Substitutions in a minibinder for an HDIG domain-containing metalloprotein

The target is an HDIG domain-containing metalloprotein from Actinomycetes.

Target sequence: MTIETLAIPTDEQIRSLHERYAPTEEAFELVYTHCRIVCALAEQLLDRCRSPLNADLVRAGSLLHDIGVYRLYGAAGQLDHDNYIRHGVLGHALLRDLGFPERISRFCSHHTGVGLTRDDVLRQCLPAAGG

Starting binder: QIRKVTIKGAETIFDDDKGTITLILGDFSLEMDADKIVEFFNKKIEESNDEDADEKAAKSLVSIFDQAYRILQALANQ

Predicted starting complex, target first:
Amino acid sequence: MTIETLAIPTDEQIRSLHERYAPTEEAFELVYTHCRIVCALAEQLLDRCRSPLNADLVRAGSLLHDIGVYRLYGAAGQLDHDNYIRHGVLGHALLRDLGFPERISRFCSHHTGVGLTRDDVLRQCLPAAGG
Amino acid sequence: QIRKVTIKGAETIFDDDKGTITLILGDFSLEMDADKIVEFFNKKIEESNDEDADEKAAKSLVSIFDQAYRILQALANQ
């Protein structure tokens, strides 16, 4: 069954995709939990943004952004760390093949749009100390 | 004022009064200046073209927090 709508997918649809493509329960928990944490961080800032951000897009995009990691697991459930950098391209292709629009599928390959490193985050977020 | 979300032992804490957002994973935490992140984000929108600025901004927001999580995850798993 393919997703035929151009609408932003629901939480249930996204969780089902993670369950379908995860080769093991462990892989599902690692990847889906990562996506949920990133989603929670992003959503907490939406109330402060004055730009016209689509909250549904941020939520769906963040929950899907790492789905390509499932394509890096071998038959024995081992993660291919040598090709880990390809997870963005693999996720982009996976979602595109399912019929998702580029607006959503490009969240998987978002790394080129920002170009951030640890040092960039610290410099851009200074001072990050509470109080 | 304080908004906390708990996900599988990680916590995200947004302090409205201080303007900070904190990721806590195990014994490690990373506190970020939420107002400066929003300012950085809004500047990226102003630098983009009109029609896809919200898409680029949304991706940038996800990317910033994805990198923050990966940094803290590496520390917590050592």

All structures and outcomes here are computed predictions, and real binding may differ.

Problem: What does F14P+S60Y do to the starting binder?

Solution: Predicted binding is about the same, so the start stays. Binder Pro14 keeps target Gln44 but loses Leu45 and Arg48, while binder Tyr60 reaches target Leu116 as well as Val114. The pose shifts, and gains may offset losses.

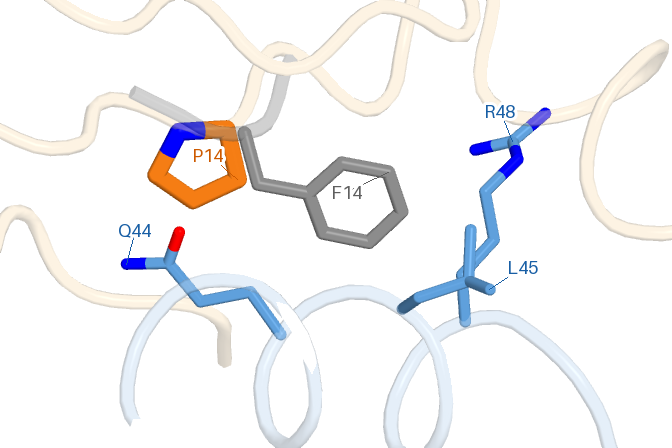
F14P, with the old side chain gray, the new one orange, and target Gln44, Leu45 and Arg48 blue. Throughout, dashed lines are the polar contacts of just the one model drawn; the discussion ignores those that don't recur across predictions.

Problem: How does the start respond to D15H+S63A?

Solution: Predicted binding is stronger, making this the best design so far. Binder residue 63 sheds its hydroxyl and moves from target His110 to His111, and binder Leu61 gains target Leu45 and Leu46. Binder position 15 has no steady contact either way. Better hydrophobic packing may help, but neither substitution can be credited alone.

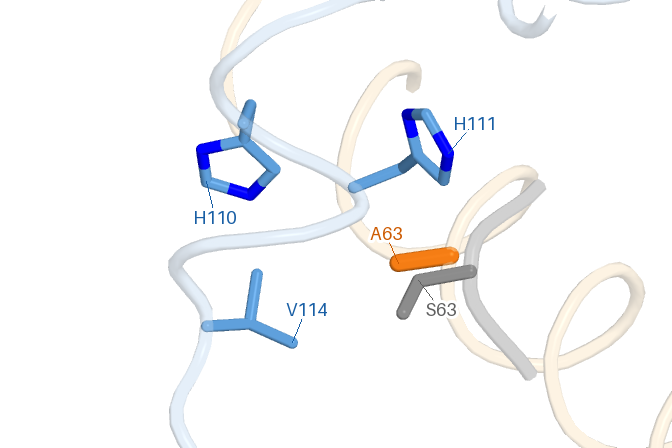
S63A beside target His110, His111 and Val114.

Problem: With that pair carried forward, what comes of R3F+V38R+F41L+E55Y?

Solution: Predicted binding hardly changes, and the set is dropped. Binder Phe3 replaces a like-charge encounter with target Arg48 by packing against it. In possible compensation, binder Tyr55 gives up a salt bridge to target Arg103, and binder Arg38 loses target Leu45.

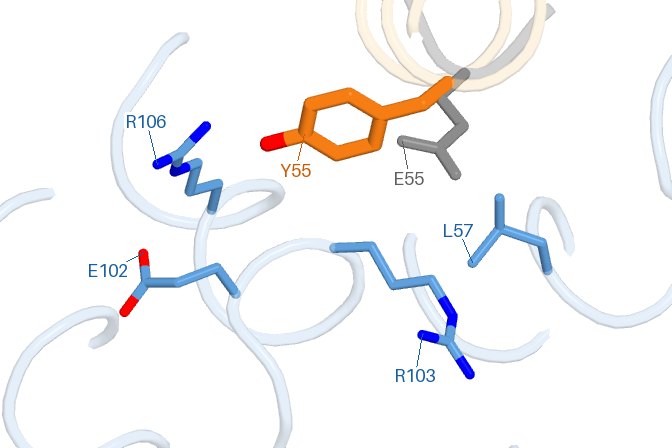
E55Y among target Leu57, Glu102, Arg103 and Arg106.

Problem: What would you expect from L23W+I71V?

Solution: The design is rejected, with far weaker predicted binding. Binder Trp23 still meets target Leu41, while the shorter binder Val71 keeps target Arg118 but loses Val121 and Leu122. Crowding by tryptophan or the lost hydrophobic contact could be responsible.

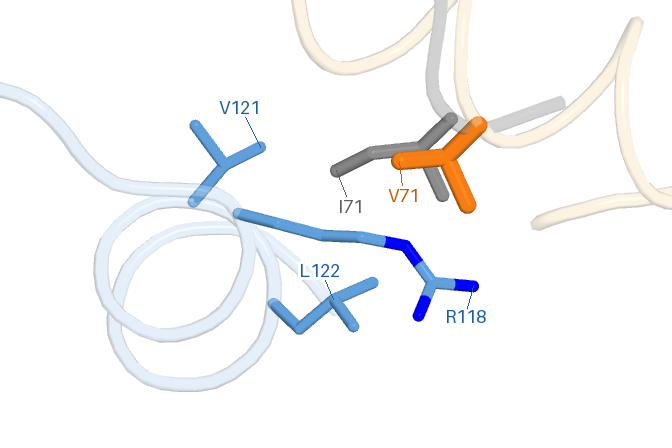
I71V near target Arg118, Val121 and Leu122.

Problem: How does K4A+D16E+Q73H+L75F fare?

Solution: Predicted binding holds level, and nothing is adopted. Binder Glu16 loses the salt bridge to target Arg48, while binder Phe75 finds target Arg118. Binder positions 4 and 73 have little or no contact before or after.

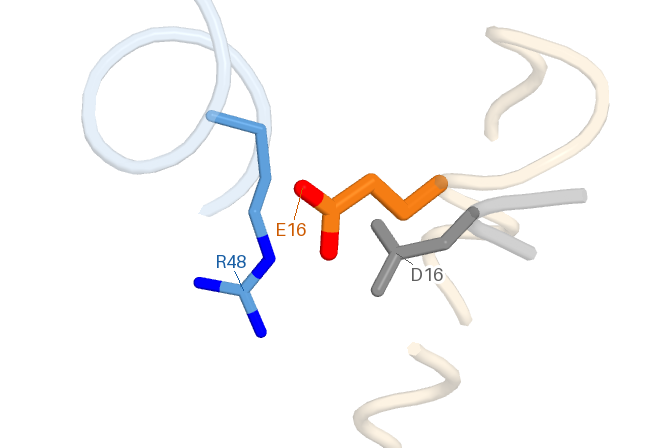
D16E with target Arg48.

Problem: What happens with K59Y+L61I?

Solution: Predicted binding is similar, so the best design so far stands. Binder Tyr59 preserves the hydrogen bond to the backbone of target Arg103. Binder Ile61 loses target Leu46 but holds Ala42 and Leu45, suggesting that another aliphatic side chain can serve here.

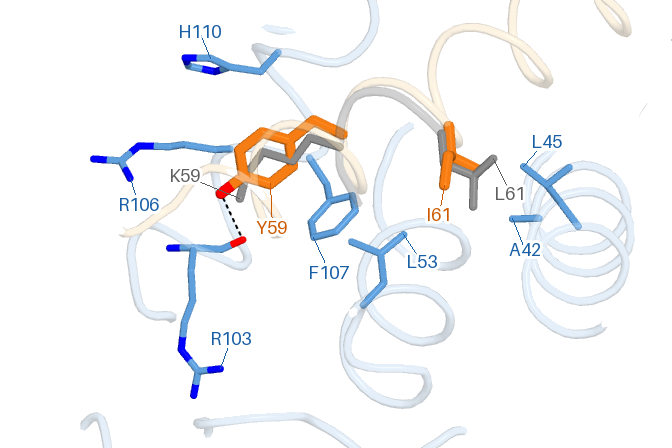
K59Y+L61I with target Ala42, Leu45, Arg103, Arg106, Phe107 and His110.

Problem: What follows from K18R+F40S+K59R+Q67R?

Solution: Stronger predicted binding makes this the best design so far. Binder Arg59 stays against target Arg106, Phe107 and His110, despite the like charge of Arg106, but loses Arg103. Binder Ser40 leaves target Leu116 and Gln124, binder Arg67 trades target Val121 for a glancing touch on Leu116, and binder Arg18 has no steady partner. These contacts, mostly losses, do not explain the gain.

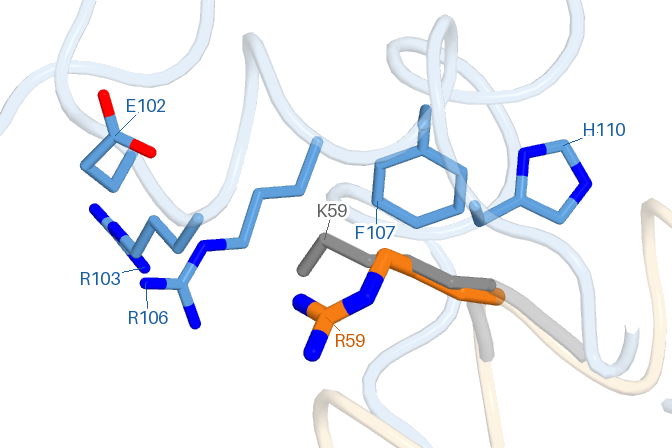
K59R beside target Arg103, Arg106, Phe107 and His110.

Problem: Building on that design, what does V38Y+A57L do?

Solution: It weakens predicted binding and is set aside. Binder Tyr38 keeps target Leu45 and Cys49 and adds a hydrogen bond to Ser51, while binder Leu57 settles against target Leu53. However, binder Phe14 loses target Leu45 and Cys49, so the added bulk may disturb neighbouring packing.

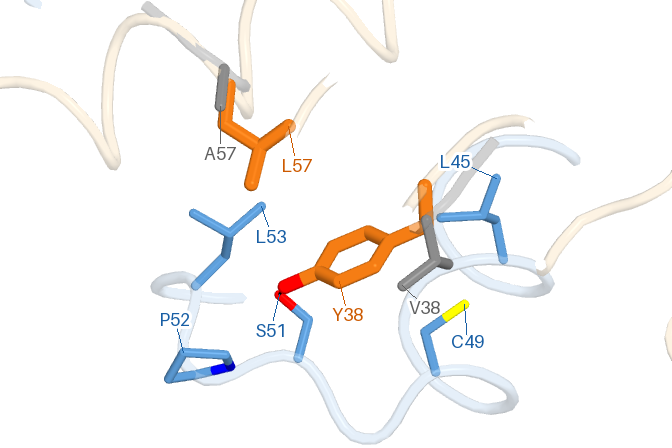
V38Y+A57L, with the old binder laid onto the new pose, near target Leu45, Cys49, Ser51 and Leu53.

Problem: And what of V38Y+F65M?

Solution: Predicted binding is weaker, and neither is kept. Binder Met65 touches target Leu41, Ala42 and Leu45, as phenylalanine did. Binder Tyr38 again reaches target Ser51, and binder Phe14 suffers the same losses, which casts suspicion on the shared tyrosine without isolating it.

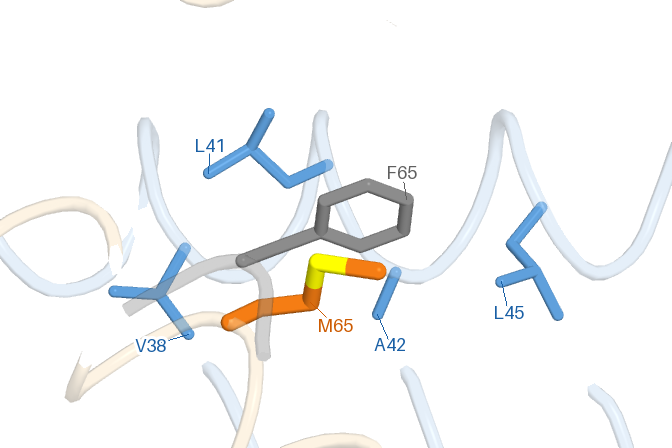
F65M among target Val38, Leu41, Ala42 and Leu45.

Problem: Where does I37M+K56E lead?

Solution: Predicted binding is essentially unchanged, and the pair is left behind. Binder Met37 covers target Leu45 as isoleucine did, plausibly an even hydrophobic exchange. Binder Glu56 only grazes target His110.

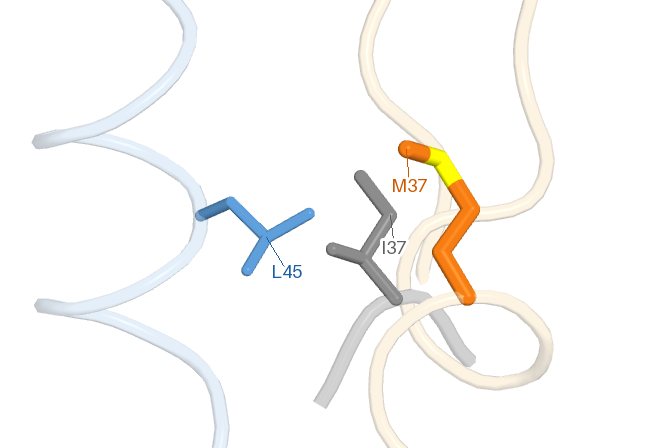
I37M with target Leu45.

Problem: What is the effect of N42D+Y69D?

Solution: Far weaker predicted binding rules it out. Binder Asp42 gains a salt bridge to target Arg50 and hydrogen bonds to that loop's backbone. Binder Asp69, though, loses the ring's packing against target His34 and Ile37. The new polar bonds probably cannot repay that loss.

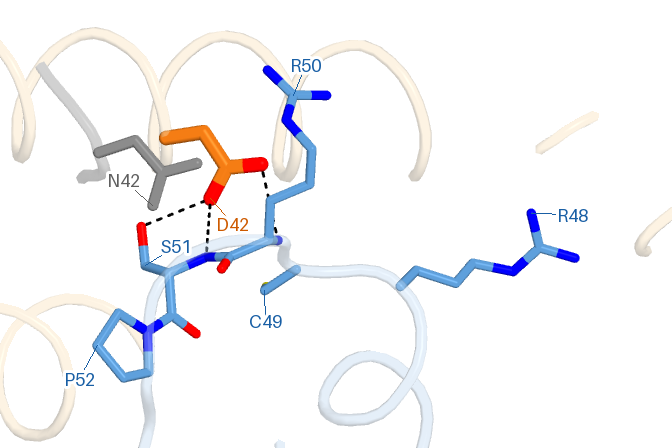
N42D beside target Cys49, Arg50, Ser51 and Pro52.

Problem: How does I7S+I13V+D35G+F65H turn out?

Solution: Predicted binding is far weaker, and the design is discarded. The binder cannot be placed reliably, so its new contacts are unknown. Previously, binder Ile7 lay against target Arg36 and Ile37, and binder Phe65 against target Leu41, Ala42 and Leu45. Making both more polar may undermine the hydrophobic interface.

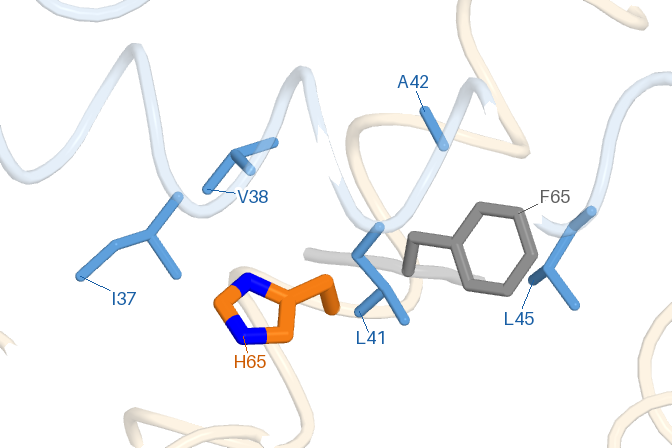
F65H with target Leu41, Ala42 and Leu45.

Problem: What does D54V+L61Y bring?

Solution: It gives weaker predicted binding and is not retained. Binder Val54 rests on target Leu53. Binder Tyr61 hydrogen-bonds to the backbone of target Ala42 and reaches Leu53 and Val58, but loses Leu45. A large ring with a polar tip may fit this nonpolar patch poorly.

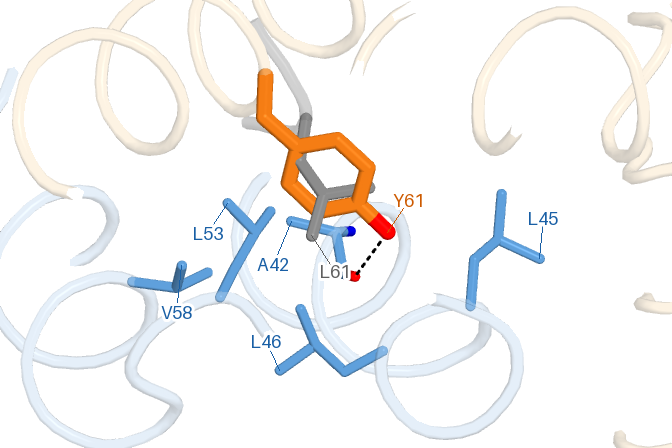
L61Y among target Ala42, Leu45, Leu46, Leu53 and Val58.

Problem: How does I37T+V38R+E55M+R67I compare?

Solution: Predicted binding is weaker than for the best design so far, which stays. Binder Thr37 adds a hydrogen bond to target Gln124, binder Ile67 meets target His111, Leu116 and Val121, and binder Met55 keeps glutamate's partners. Yet binder Arg38 loses target Leu45, and binder Phe14 loses target Gln44 and Cys49. Since V38R also appeared in a neutral design, the cause is unclear.

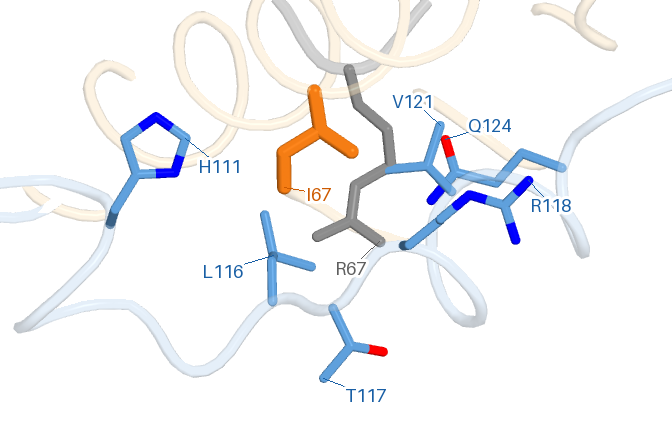
R67I near target His111, Leu116 and Val121.

Problem: What would F14L+L61H do?

Solution: Predicted binding becomes far weaker, and both are dropped. Binder Leu14 loses target Arg48 and Cys49. Binder His61 hydrogen-bonds to the backbone of target Ala42 but loses Leu46. Because an earlier design tolerated proline at binder position 14, polar histidine among the target's leucines seems the likelier problem.

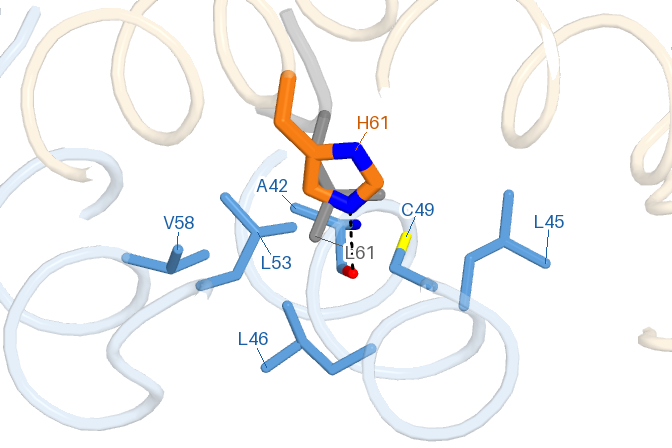
L61H among target Ala42, Leu45, Leu46 and Leu53.

Problem: What results from V38T+E55L?

Solution: The pair is passed over for weaker predicted binding. Binder Leu55 still contacts target Leu57 and Arg103, but has no charge to complement the arginine. Binder Thr38, with a hydroxyl replacing a methyl, loses target Leu45. Either could matter, although an earlier design tolerated similar losses.

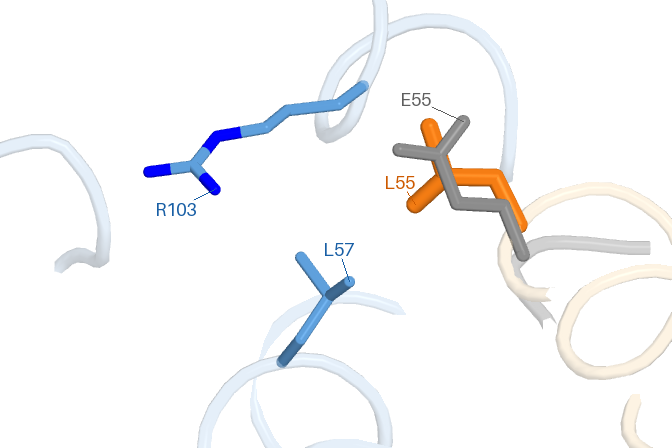
E55L with target Leu57 and Arg103.

Problem: How does the binder take D16S+A34G?

Solution: Predicted binding weakens, so neither carries forward. Binder Ser16 swaps the salt bridge with target Arg48 for a backbone hydrogen bond, and binder Gly34 scarcely reaches target Leu45. Losing that bridge was tolerated before, so glycine's missing methyl and helix-loosening flexibility may matter more.

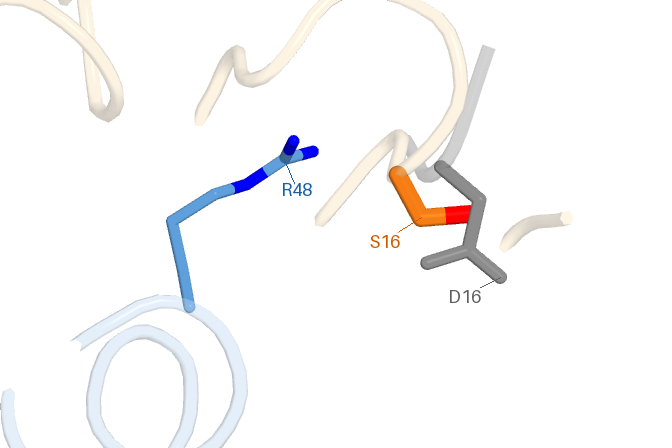
D16S with target Arg48.

Problem: What do you expect of K8R+D16E+A34M+A74L?

Solution: Predicted binding is far weaker, and the set is rejected. Binder Arg8 and Glu16 preserve salt bridges to target Glu29 and Arg48, respectively, and binder Leu74 makes no steady contact. Binder Met34 extends from target Leu45 to Arg48, while binder Val5, Thr12 and Phe14 lose contacts with target Gln44. Methionine's bulk may displace those strands.

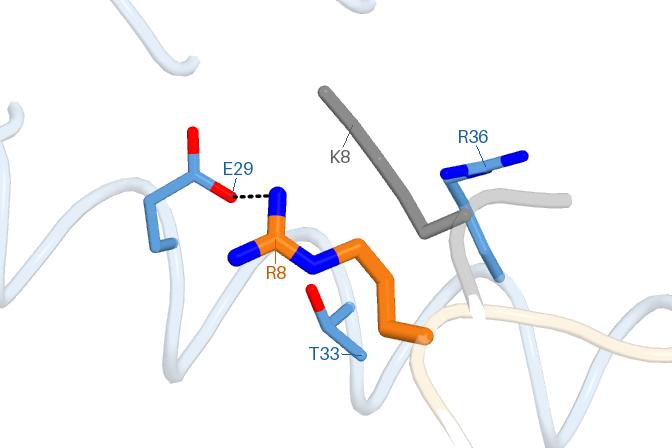
K8R near target Glu29, Thr33 and Arg36.

The best design overall carries D15H+K18R+F40S+K59R+S63A+Q67R: QIRKVTIKGAETIFHDDRGTITLILGDFSLEMDADKIVESFNKKIEESNDEDADEKAARSLVAIFDRAYRILQALANQ

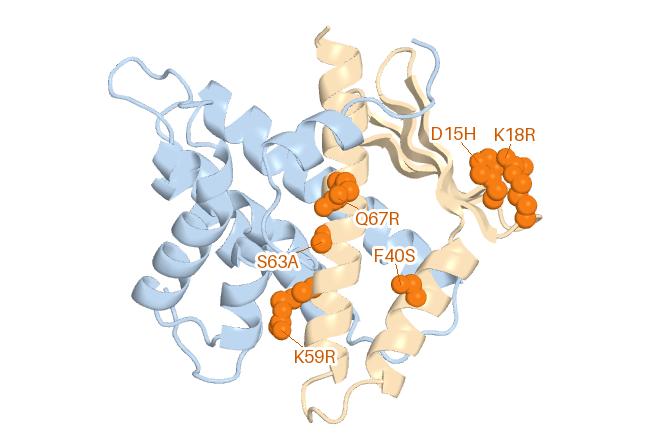
The final complex, with the target pale blue, the binder pale orange and the substituted side chains as orange spheres.

The predictions favor hydrophobic cover for the target helix bearing Ile37, Leu41, Ala42 and Leu45. The binder supplies it with Ile7, Leu23, an aliphatic residue at 61, aromatic Phe65 and Tyr69, and compact Ala34 and Val38. Around this core, binder Lys8 and Asp16 pair with target Glu29 and Arg48, binder Arg59 and Val62 lie against target Phe107, and binder Asp66 hydrogen-bonds to target His34 and His65.

Because substitutions came in groups, lessons about single positions remain inferences. On the binder, the predictions favor keeping Ala63 and Ile71, and avoiding polar replacements at 61 and 65, aspartate at 69, tyrosine at 38, and either glycine or bulk at 34. They do not favor extra hydrogen bonds gained at the expense of hydrophobic fit.